Q: The target is the helicase ATP-binding domain of replication restart protein PriA from Neisseria gonorrhoeae.

Target sequence: QTALGRFRSFLLYGITGSGKTEVYFDAMAKVLAQGRQVLFLLPEINLTPQLLKRVENRFADVPTAVLHSRMAAGRRTQDYLRAMLGQAKLVIGTRLAVFTPLPDVGLIVVDEEHDGSFKQDNELRYHARDLAVWRAKQGGCPVVLGSATPSLESWHKAQSGAYRLLQL

Starting minibinder: DEDDIKYIAIFGDNPEKAKKYLKDEGGKPKPLPDPDKLSEDWRVALVLFYDKDDNLIRYTFILFDEDGNVVGVYSRPIRLQ

Backbone model:
């Protein structure tokens, strides 16, 4: 469904291999075709060369920024700037990428929303999933939280109707 | 707001230069440079600001040129309900 310019939270529930990535990519393609930005968050361990190759194959003509902790400093700066200035339309990253300013965000996707690596639980006290939902609300765009094993918080919100549940 | 800041966390590059800039300039925003001036030799720091109750209340990006001079500062409050 198109939620163009509208905030709505979705929980995409499906086991590994159920097609969650294809659902993400289809939604991302629609938003990118509108010329708006997409933020795709996933755990560091899932940000693999194989995933990046799939993204590259599907979105070959889309300017893309990749933001994670192990990248070279110059490339990280360049990608942050490209995203902040609206030049990179697809922004893929891990926990800290949730802070990337995006002038025209049209969709935020959080894969493996339950993953503990999104929580900074020592003295920094933030959860990238929760910030992603906040960012989507501030930007007036949908947010999709995907998981084979939804967190208790997200499942409760889906059962209460705060999140729209999509089961694969 | 800024007066309520108890501590910060700095990620990325040039953390000591970022700390000095925040102390000297008070985190004053500085326009991001023209996109045509982007350089792969530039660096960025992300600064997270926390109040006395450990709430995240602001984030700031500080952009450095190849000589370590601050050439851009983007800062926004965070207001979680």
């Amino acid at each position: 469904q198109t939620a163009l310019g509208r905030f709505r939270s979705f929980l995409l529930y499906g086991i590994t291999g159920s097609g969650k990535t294809e659902v993400y990519f289809d939604a991302m393609a629609k938003v990118l075709a509108q010329g708006r930005q997409v933020l795709f968050l996933l755990p560091e361990i899932n940000l693999t060369p194989q995933l990046l190759k799939r993204v590259e194959n599907r979105f070959a003509d889309v300017p893309t920024a990749v933001l994670h902790s192990r990248m070279a400093a110059g490339r990280r700066t360049q990608d942050y700037l490209r995203a902040m200035l609206g030049q990179a339309k697809l922004v893929i990253g891990t926990r800290l990428a949730v802070f990337t300013p995006l002038p025209d965000v049209g969709l935020i996707v959080v894969d493996e929303e339950h993953d503990g690596s999104f929580k900074q639980d020592n003295e920094l006290r933030y959860h990238a999933r929760d910030l992603a939902v906040w960012r989507a609300k501030q930007g007036g765009c949908p947010v999709v939280l995907g998981s084979a094993t939804p967190s208790l918080e997200s499942w409760h919100k889906a059962q209460s109707g705060a999140y729209r549940l999509l089961q694969l | 707001d800024e007066d309520d800041i108890k501590y910060i966390a700095i990620f990325g590059d040039n953390p000591e230069k970022a700390k000095k800039y925040l102390k000297d300039e008070g985190g004053k925003p500085k326009p991001l440079p023209d996109p045509d001036k982007l350089s792969e030799d530039w660096r960025v720091a992300l600064v997270l600001f926390y109040d006395k109750d450990d709430n995240l209340i602001r984030y700031t990006f500080i952009l450095f040129d190849e000589d370590g001079n601050v050439v851009g500062v983007y800062s926004r409050p965070i207001r979680l309900q």

A: All structures and binding effects here are computed, and none has been tested experimentally.

Q: If Tyr59His/Phe61Met/Leu63Gln goes into the binder, is the complex more or less stable?

A: Far less stable, by prediction, with no reliable pose. In the incumbent, these strand residues pack against target Phe99, Tyr80, Met84 and Leu81. Smaller or more polar side chains probably cover that hydrophobic patch poorly.

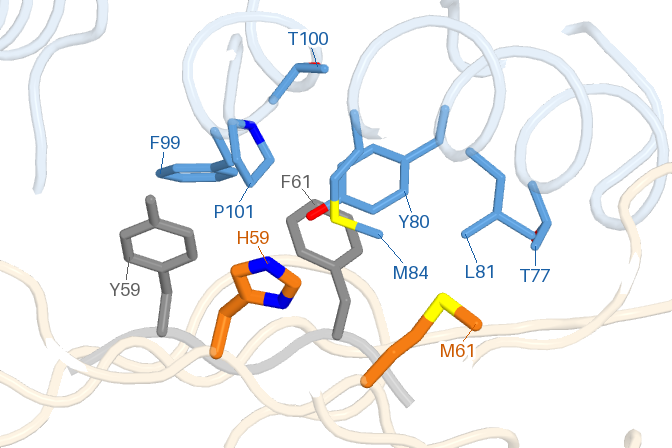
Phe61Met and Tyr59His near target Tyr80, Met84 and Phe99, with old side chains gray, new ones orange and target residues blue. Dashes in these pictures mark polar contacts in a single prediction; the text counts only contacts that most of the models share.

Q: Does binding rise after Asp13Tyr/Leu56Arg?

A: No, predicted binding falls sharply, leaving the pose uncertain. Tyrosine cannot keep Asp13's salt bridge to target Arg76, and arginine brings charge where Leu56 meets target Phe99. Either could be responsible.

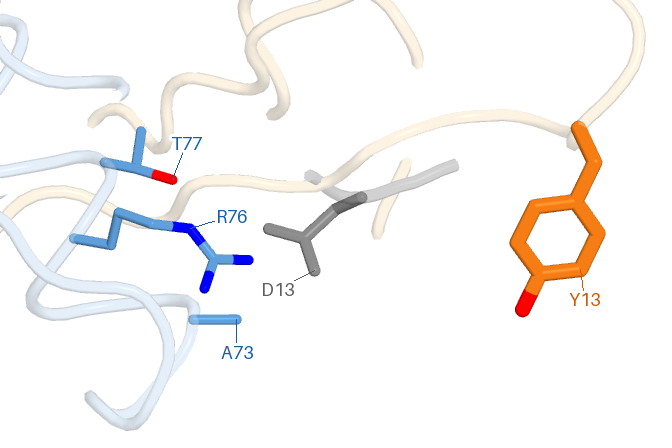
Asp13Tyr overlaid on the incumbent's pose, near target Arg76.

Q: Would Val44Ile be a gain or a loss?

A: A predicted gain, making this the incumbent. Isoleucine keeps valine's packing on target Thr77 and Tyr80 and adds a backbone hydrogen bond to Thr77. Its extra carbon may seat the strand better.

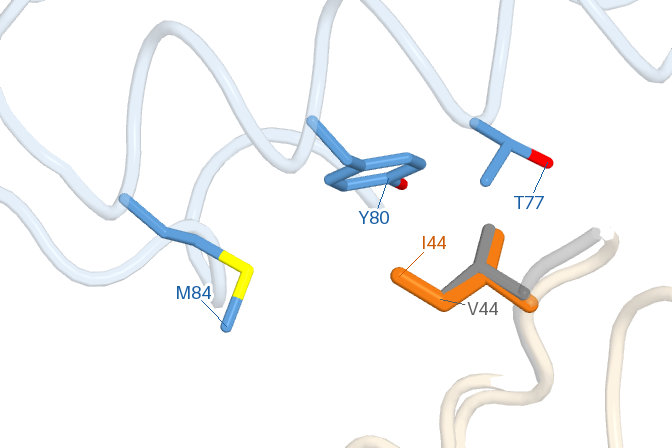
Val44Ile beside target Thr77 and Tyr80.

Q: Could Arg43Lys/Tyr74Glu weaken the interaction?

A: Yes, the model suggests so. Lysine only grazes target Ala73, where arginine packs. Glutamate gives up the tyrosine ring's packing on target Met84 and Pro101, nonpolar partners that offer a charge little. Binder Ile44 also loses its hydrogen bond.

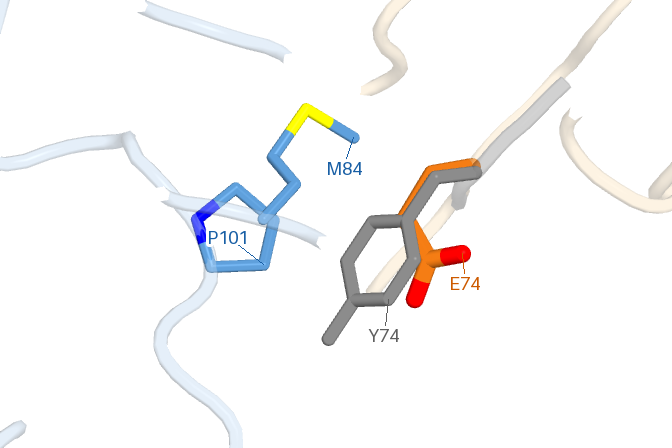
Tyr74Glu near target Met84 and Pro101.

Q: Should Pro35Ile/Phe61Trp be considered a gain-of-binding variant?

A: Yes, it gains predicted binding and becomes the incumbent. Proline lies against target Leu85 and Gln87, whereas isoleucine reaches Leu81, Arg82 and Leu85. Tryptophan keeps most of phenylalanine's packing and, having a ring NH, adds a hydrogen bond to target Phe99's backbone. Both may contribute.

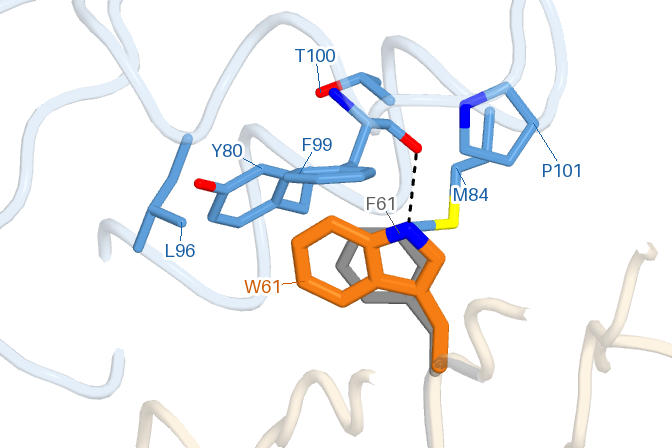
Phe61Trp among target Tyr80, Met84, Phe99 and Pro101.

Q: Does Ile35Phe/Tyr59Asp reduce affinity?

A: Yes, predicted affinity drops steeply, and no dependable pose emerges. Aspartate swaps the ring packed on target Phe99 for a charge, while phenylalanine may be too bulky for Ile35's place by target Leu81 and Leu85.

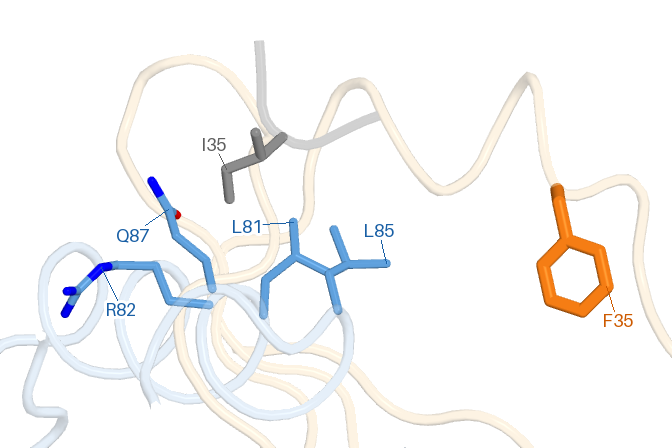
Ile35Phe overlaid on the incumbent's pose, near target Leu81, Arg82 and Leu85.

Q: With Leu63Arg, is the complex more or less stable?

A: Much less stable in the model, which finds no convincing pose. Leu63 packs on target Leu81, and this lone replacement suggests that the spot cannot accommodate a long, charged side chain.

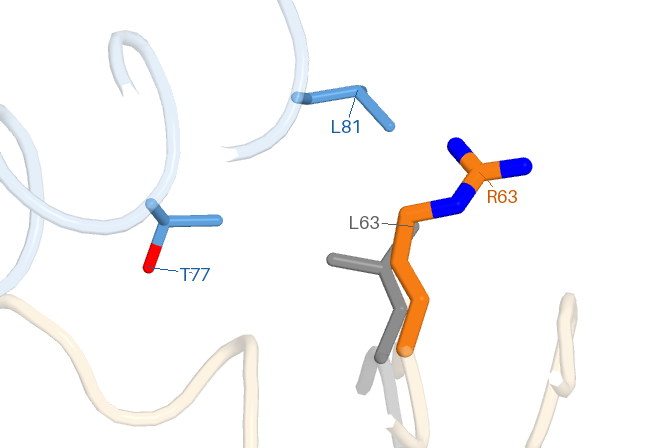
Leu63Arg overlaid on the incumbent's pose, near target Thr77 and Leu81.

Q: Does binding rise after Ile44Thr/Ile78Arg?

A: No, computed binding falls a long way. Threonine still touches target Thr77 but loses the hydrogen bond and the Tyr80 packing. Ile78 rests on target Leu131 and Trp134, whereas arginine only brushes Trp134. Binder Leu63 and Arg79 lose contacts too, suggesting widespread loosening.

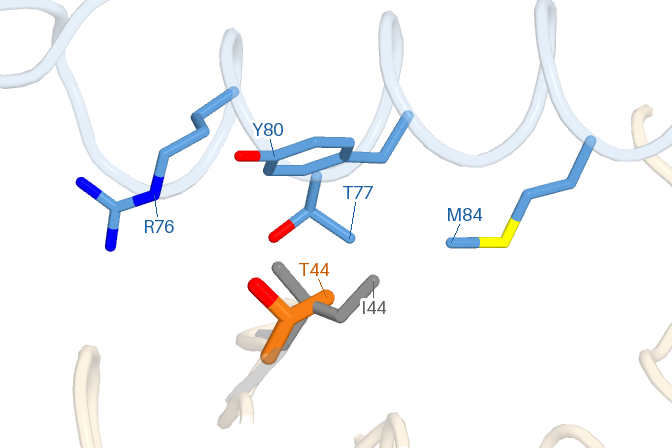
Ile44Thr near target Thr77 and Tyr80.

Q: Would Ile35Trp/Leu48Arg be a gain or a loss?

A: A large predicted loss, without a trustworthy pose. Arginine puts charge where Leu48 packs against target Phe99 and Tyr126, and tryptophan may crowd the target helix carrying Leu81 and Leu85. Their effects cannot be separated.

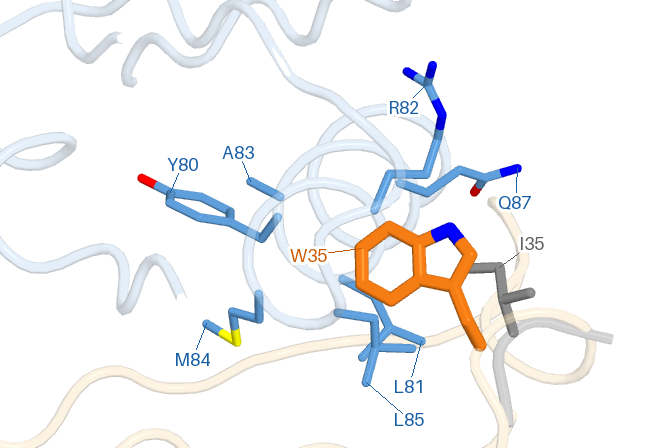
Ile35Trp overlaid on the incumbent's pose, near target Leu81, Arg82 and Leu85.

Q: Could Arg79Lys/Leu80Tyr weaken the interaction?

A: Unlikely; predicted binding stays similar, and the incumbent remains. Lysine preserves the hydrogen bond to target Trp134, which uses the binder's backbone. Tyrosine keeps leucine's contact with target Leu131 but loses Trp134, apparently at little cost.

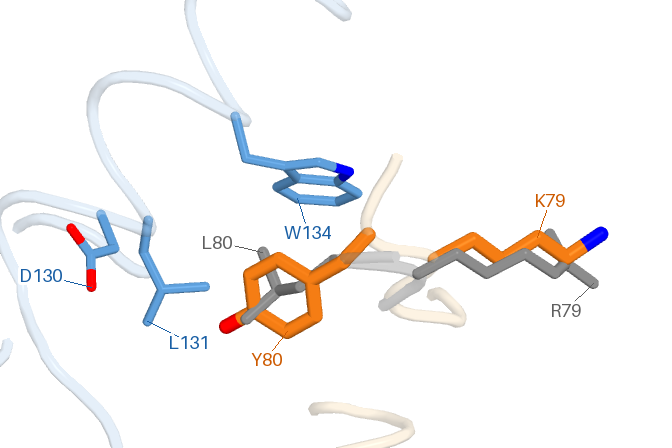
Leu80Tyr and Arg79Lys near target Leu131 and Trp134.

Q: Is Pro33Asn/Leu48Phe a gain-of-binding variant?

A: No, it is predicted to lose heavily. Phenylalanine adds target Leu96 and Leu124 to leucine's partners, but asparagine loses proline's faint touch on target Leu85. Binder Leu32 and Ile35 shed contacts, and Ile44 its hydrogen bond. The larger ring may displace the binder, or the loop may need proline's rigidity.

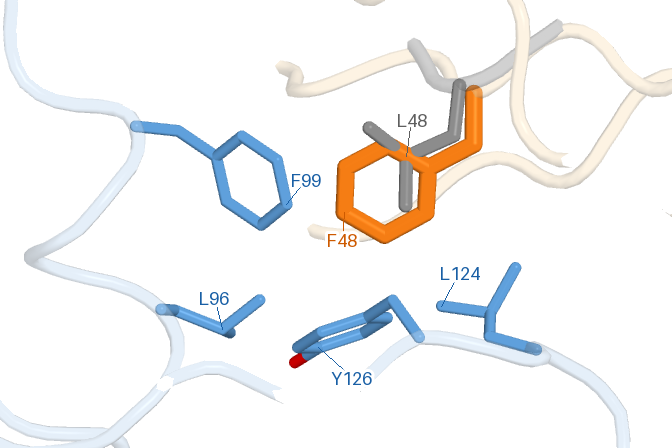
Leu48Phe among target Leu96, Phe99, Leu124 and Tyr126.

Q: Does Leu56Ile/Pro77Gln reduce affinity?

A: No, predicted affinity seems steady, so the incumbent stands. Isoleucine packs on target Phe99 as leucine does, and glutamine, like proline, only skims target Trp134. Some neighboring packing on target Leu124 and Tyr126 disappears without evident penalty.

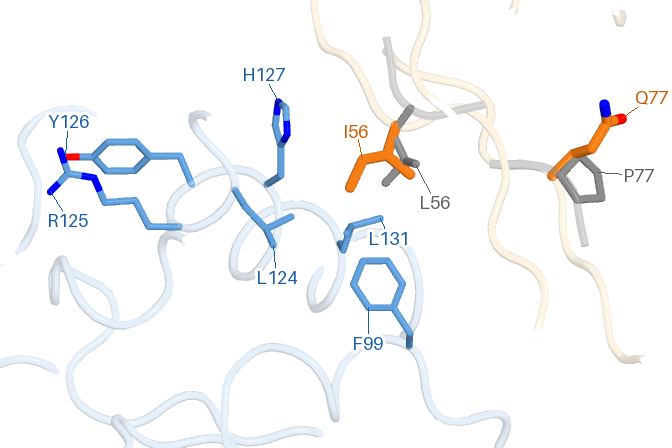
Leu56Ile and Pro77Gln, shown with target Phe99, Tyr126 and Leu131.

Q: Does Leu32Glu/Ile35Val make the complex more or less stable?

A: Less stable, as modeled. Both positions lose target Leu81, and the shorter valine also loses Arg82. Binder Trp61 slips off target Met84. This helix face probably prefers fuller hydrophobic cover.

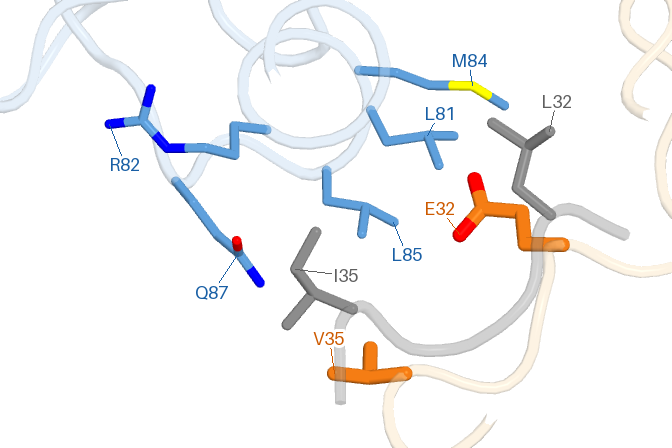
Ile35Val and Leu32Glu near target Leu81, Met84 and Leu85.

Q: Does binding rise after Leu63Met?

A: No, predicted binding stays flat, and the incumbent keeps its place. Methionine retains target Leu81 and also reaches Thr77. Unlike arginine, it is nonpolar, which may explain why it is tolerated.

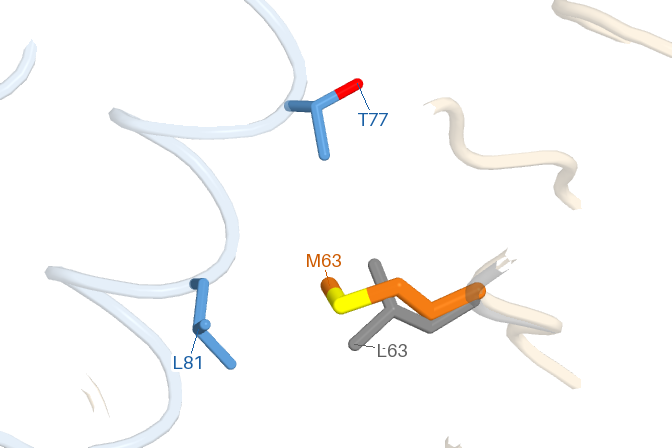
Leu63Met beside target Thr77 and Leu81.

Q: Would Ile8Glu/Arg79Asn be a gain or a loss?

A: A predicted gain, and the new incumbent. Neither residue at binder position 8 makes steady target contact, and asparagine only grazes target Trp134, where arginine has a backbone hydrogen bond. The contacts do not explain the improvement.

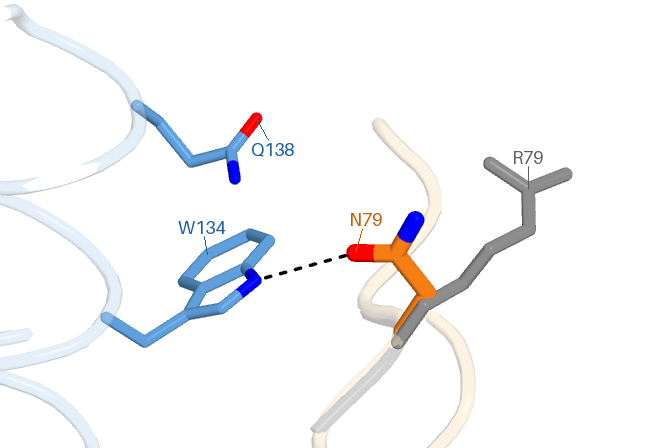
Arg79Asn near target Trp134 and Gln138.

Q: Could Ile44Val weaken the interaction?

A: Yes, the prediction is weaker. Returning to valine loses the packing on target Tyr80 and the backbone hydrogen bond to Thr77, supporting the idea that isoleucine's extra reach matters.

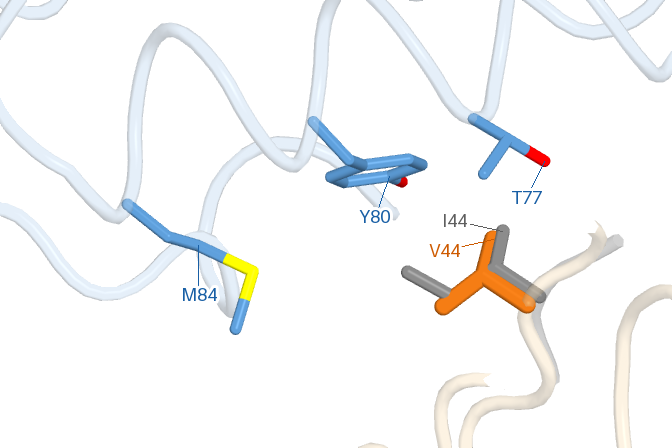
Ile44Val near target Thr77 and Tyr80.

Q: Should Asp41Glu/Leu63Ile/Arg76Glu be considered a gain-of-binding variant?

A: Yes, it gains computed binding and takes over as incumbent. Binder position 41 still lacks steady contact, and isoleucine keeps target Leu81. Binder Glu76 lightly touches target Trp134, Arg135 and Gln138, while binder Tyr59 gains a hydrogen bond to Arg135. Reversing the charge near that arginine may help, though no replacement is isolated.

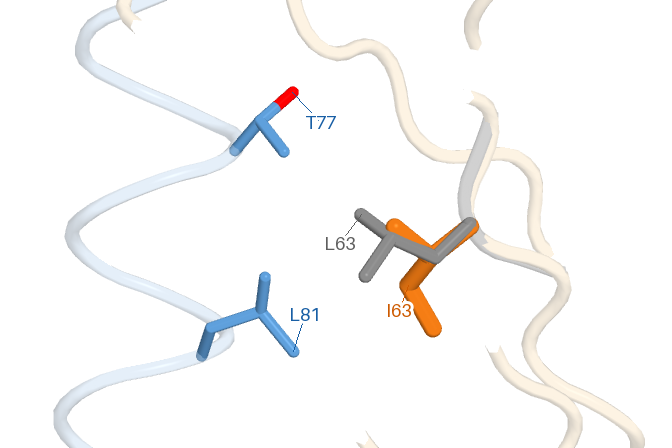
Leu63Ile beside target Thr77 and Leu81.

Q: Does Ile44Leu/Leu56Tyr reduce affinity?

A: Yes, predicted affinity decreases. Leucine keeps the packing on target Thr77 and Tyr80 but loses the hydrogen bond. Tyrosine leaves target Phe99 and hydrogen-bonds to the backbone of target Arg125 and Tyr126. Binder Glu76 gains a salt bridge to target Arg135, while binder Ile78 loses target Leu131. The new polar contacts apparently fail to compensate.

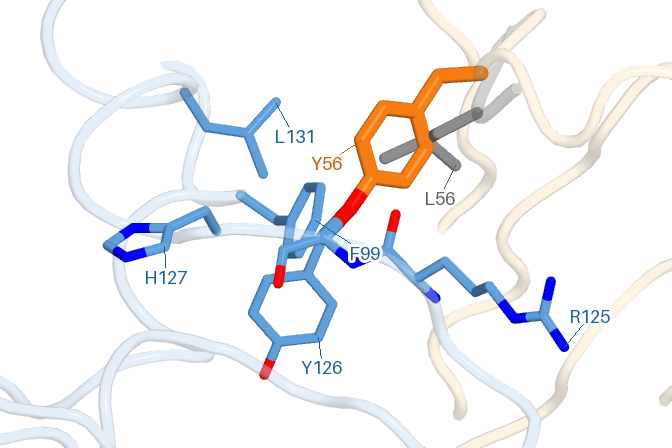
Leu56Tyr among target Phe99, Arg125, Tyr126 and Leu131.

Q: Which design is best overall?

A: The incumbent carrying Ile8Glu/Pro35Ile/Asp41Glu/Val44Ile/Phe61Trp/Leu63Ile/Arg76Glu/Arg79Asn, predicted to bind far better than the start, with a confidently modeled interface.

Final sequence: DEDDIKYEAIFGDNPEKAKKYLKDEGGKPKPLPDIDKLSEEWRIALVLFYDKDDNLIRYTWIIFDEDGNVVGVYSEPINLQ

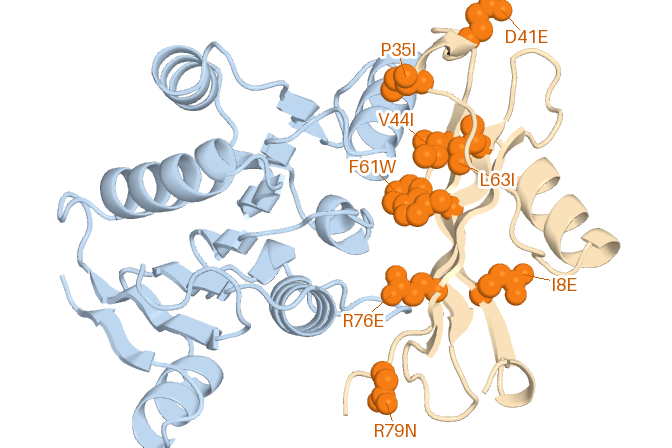
The final complex, with the target pale blue, the binder pale orange and side chains that differ from the start as orange spheres.

Q: What does this target want from a binder?

A: The predictions favor well-fitted hydrophobic cover of the target helix running through Thr77, Tyr80, Leu81, Met84 and Leu85, and of nearby Phe99. The clearest evidence supports isoleucine at binder position 44 and a medium-sized nonpolar residue at 63. Combined replacements suggest Ile35, aromatics at 59, 61 and 74, and aliphatic side chains at 32, 48, 56 and 78, the last against target Leu131 and Trp134.

Around that core, the favored design has binder Asp13 paired with target Arg76, and binder Tyr59 and Glu76 near target Arg135. The predictions argue against charge on the hydrophobic contacts and, less certainly, against large rings at binder positions 35 and 48. Added contacts do not reliably improve predicted binding, especially when established ones are lost.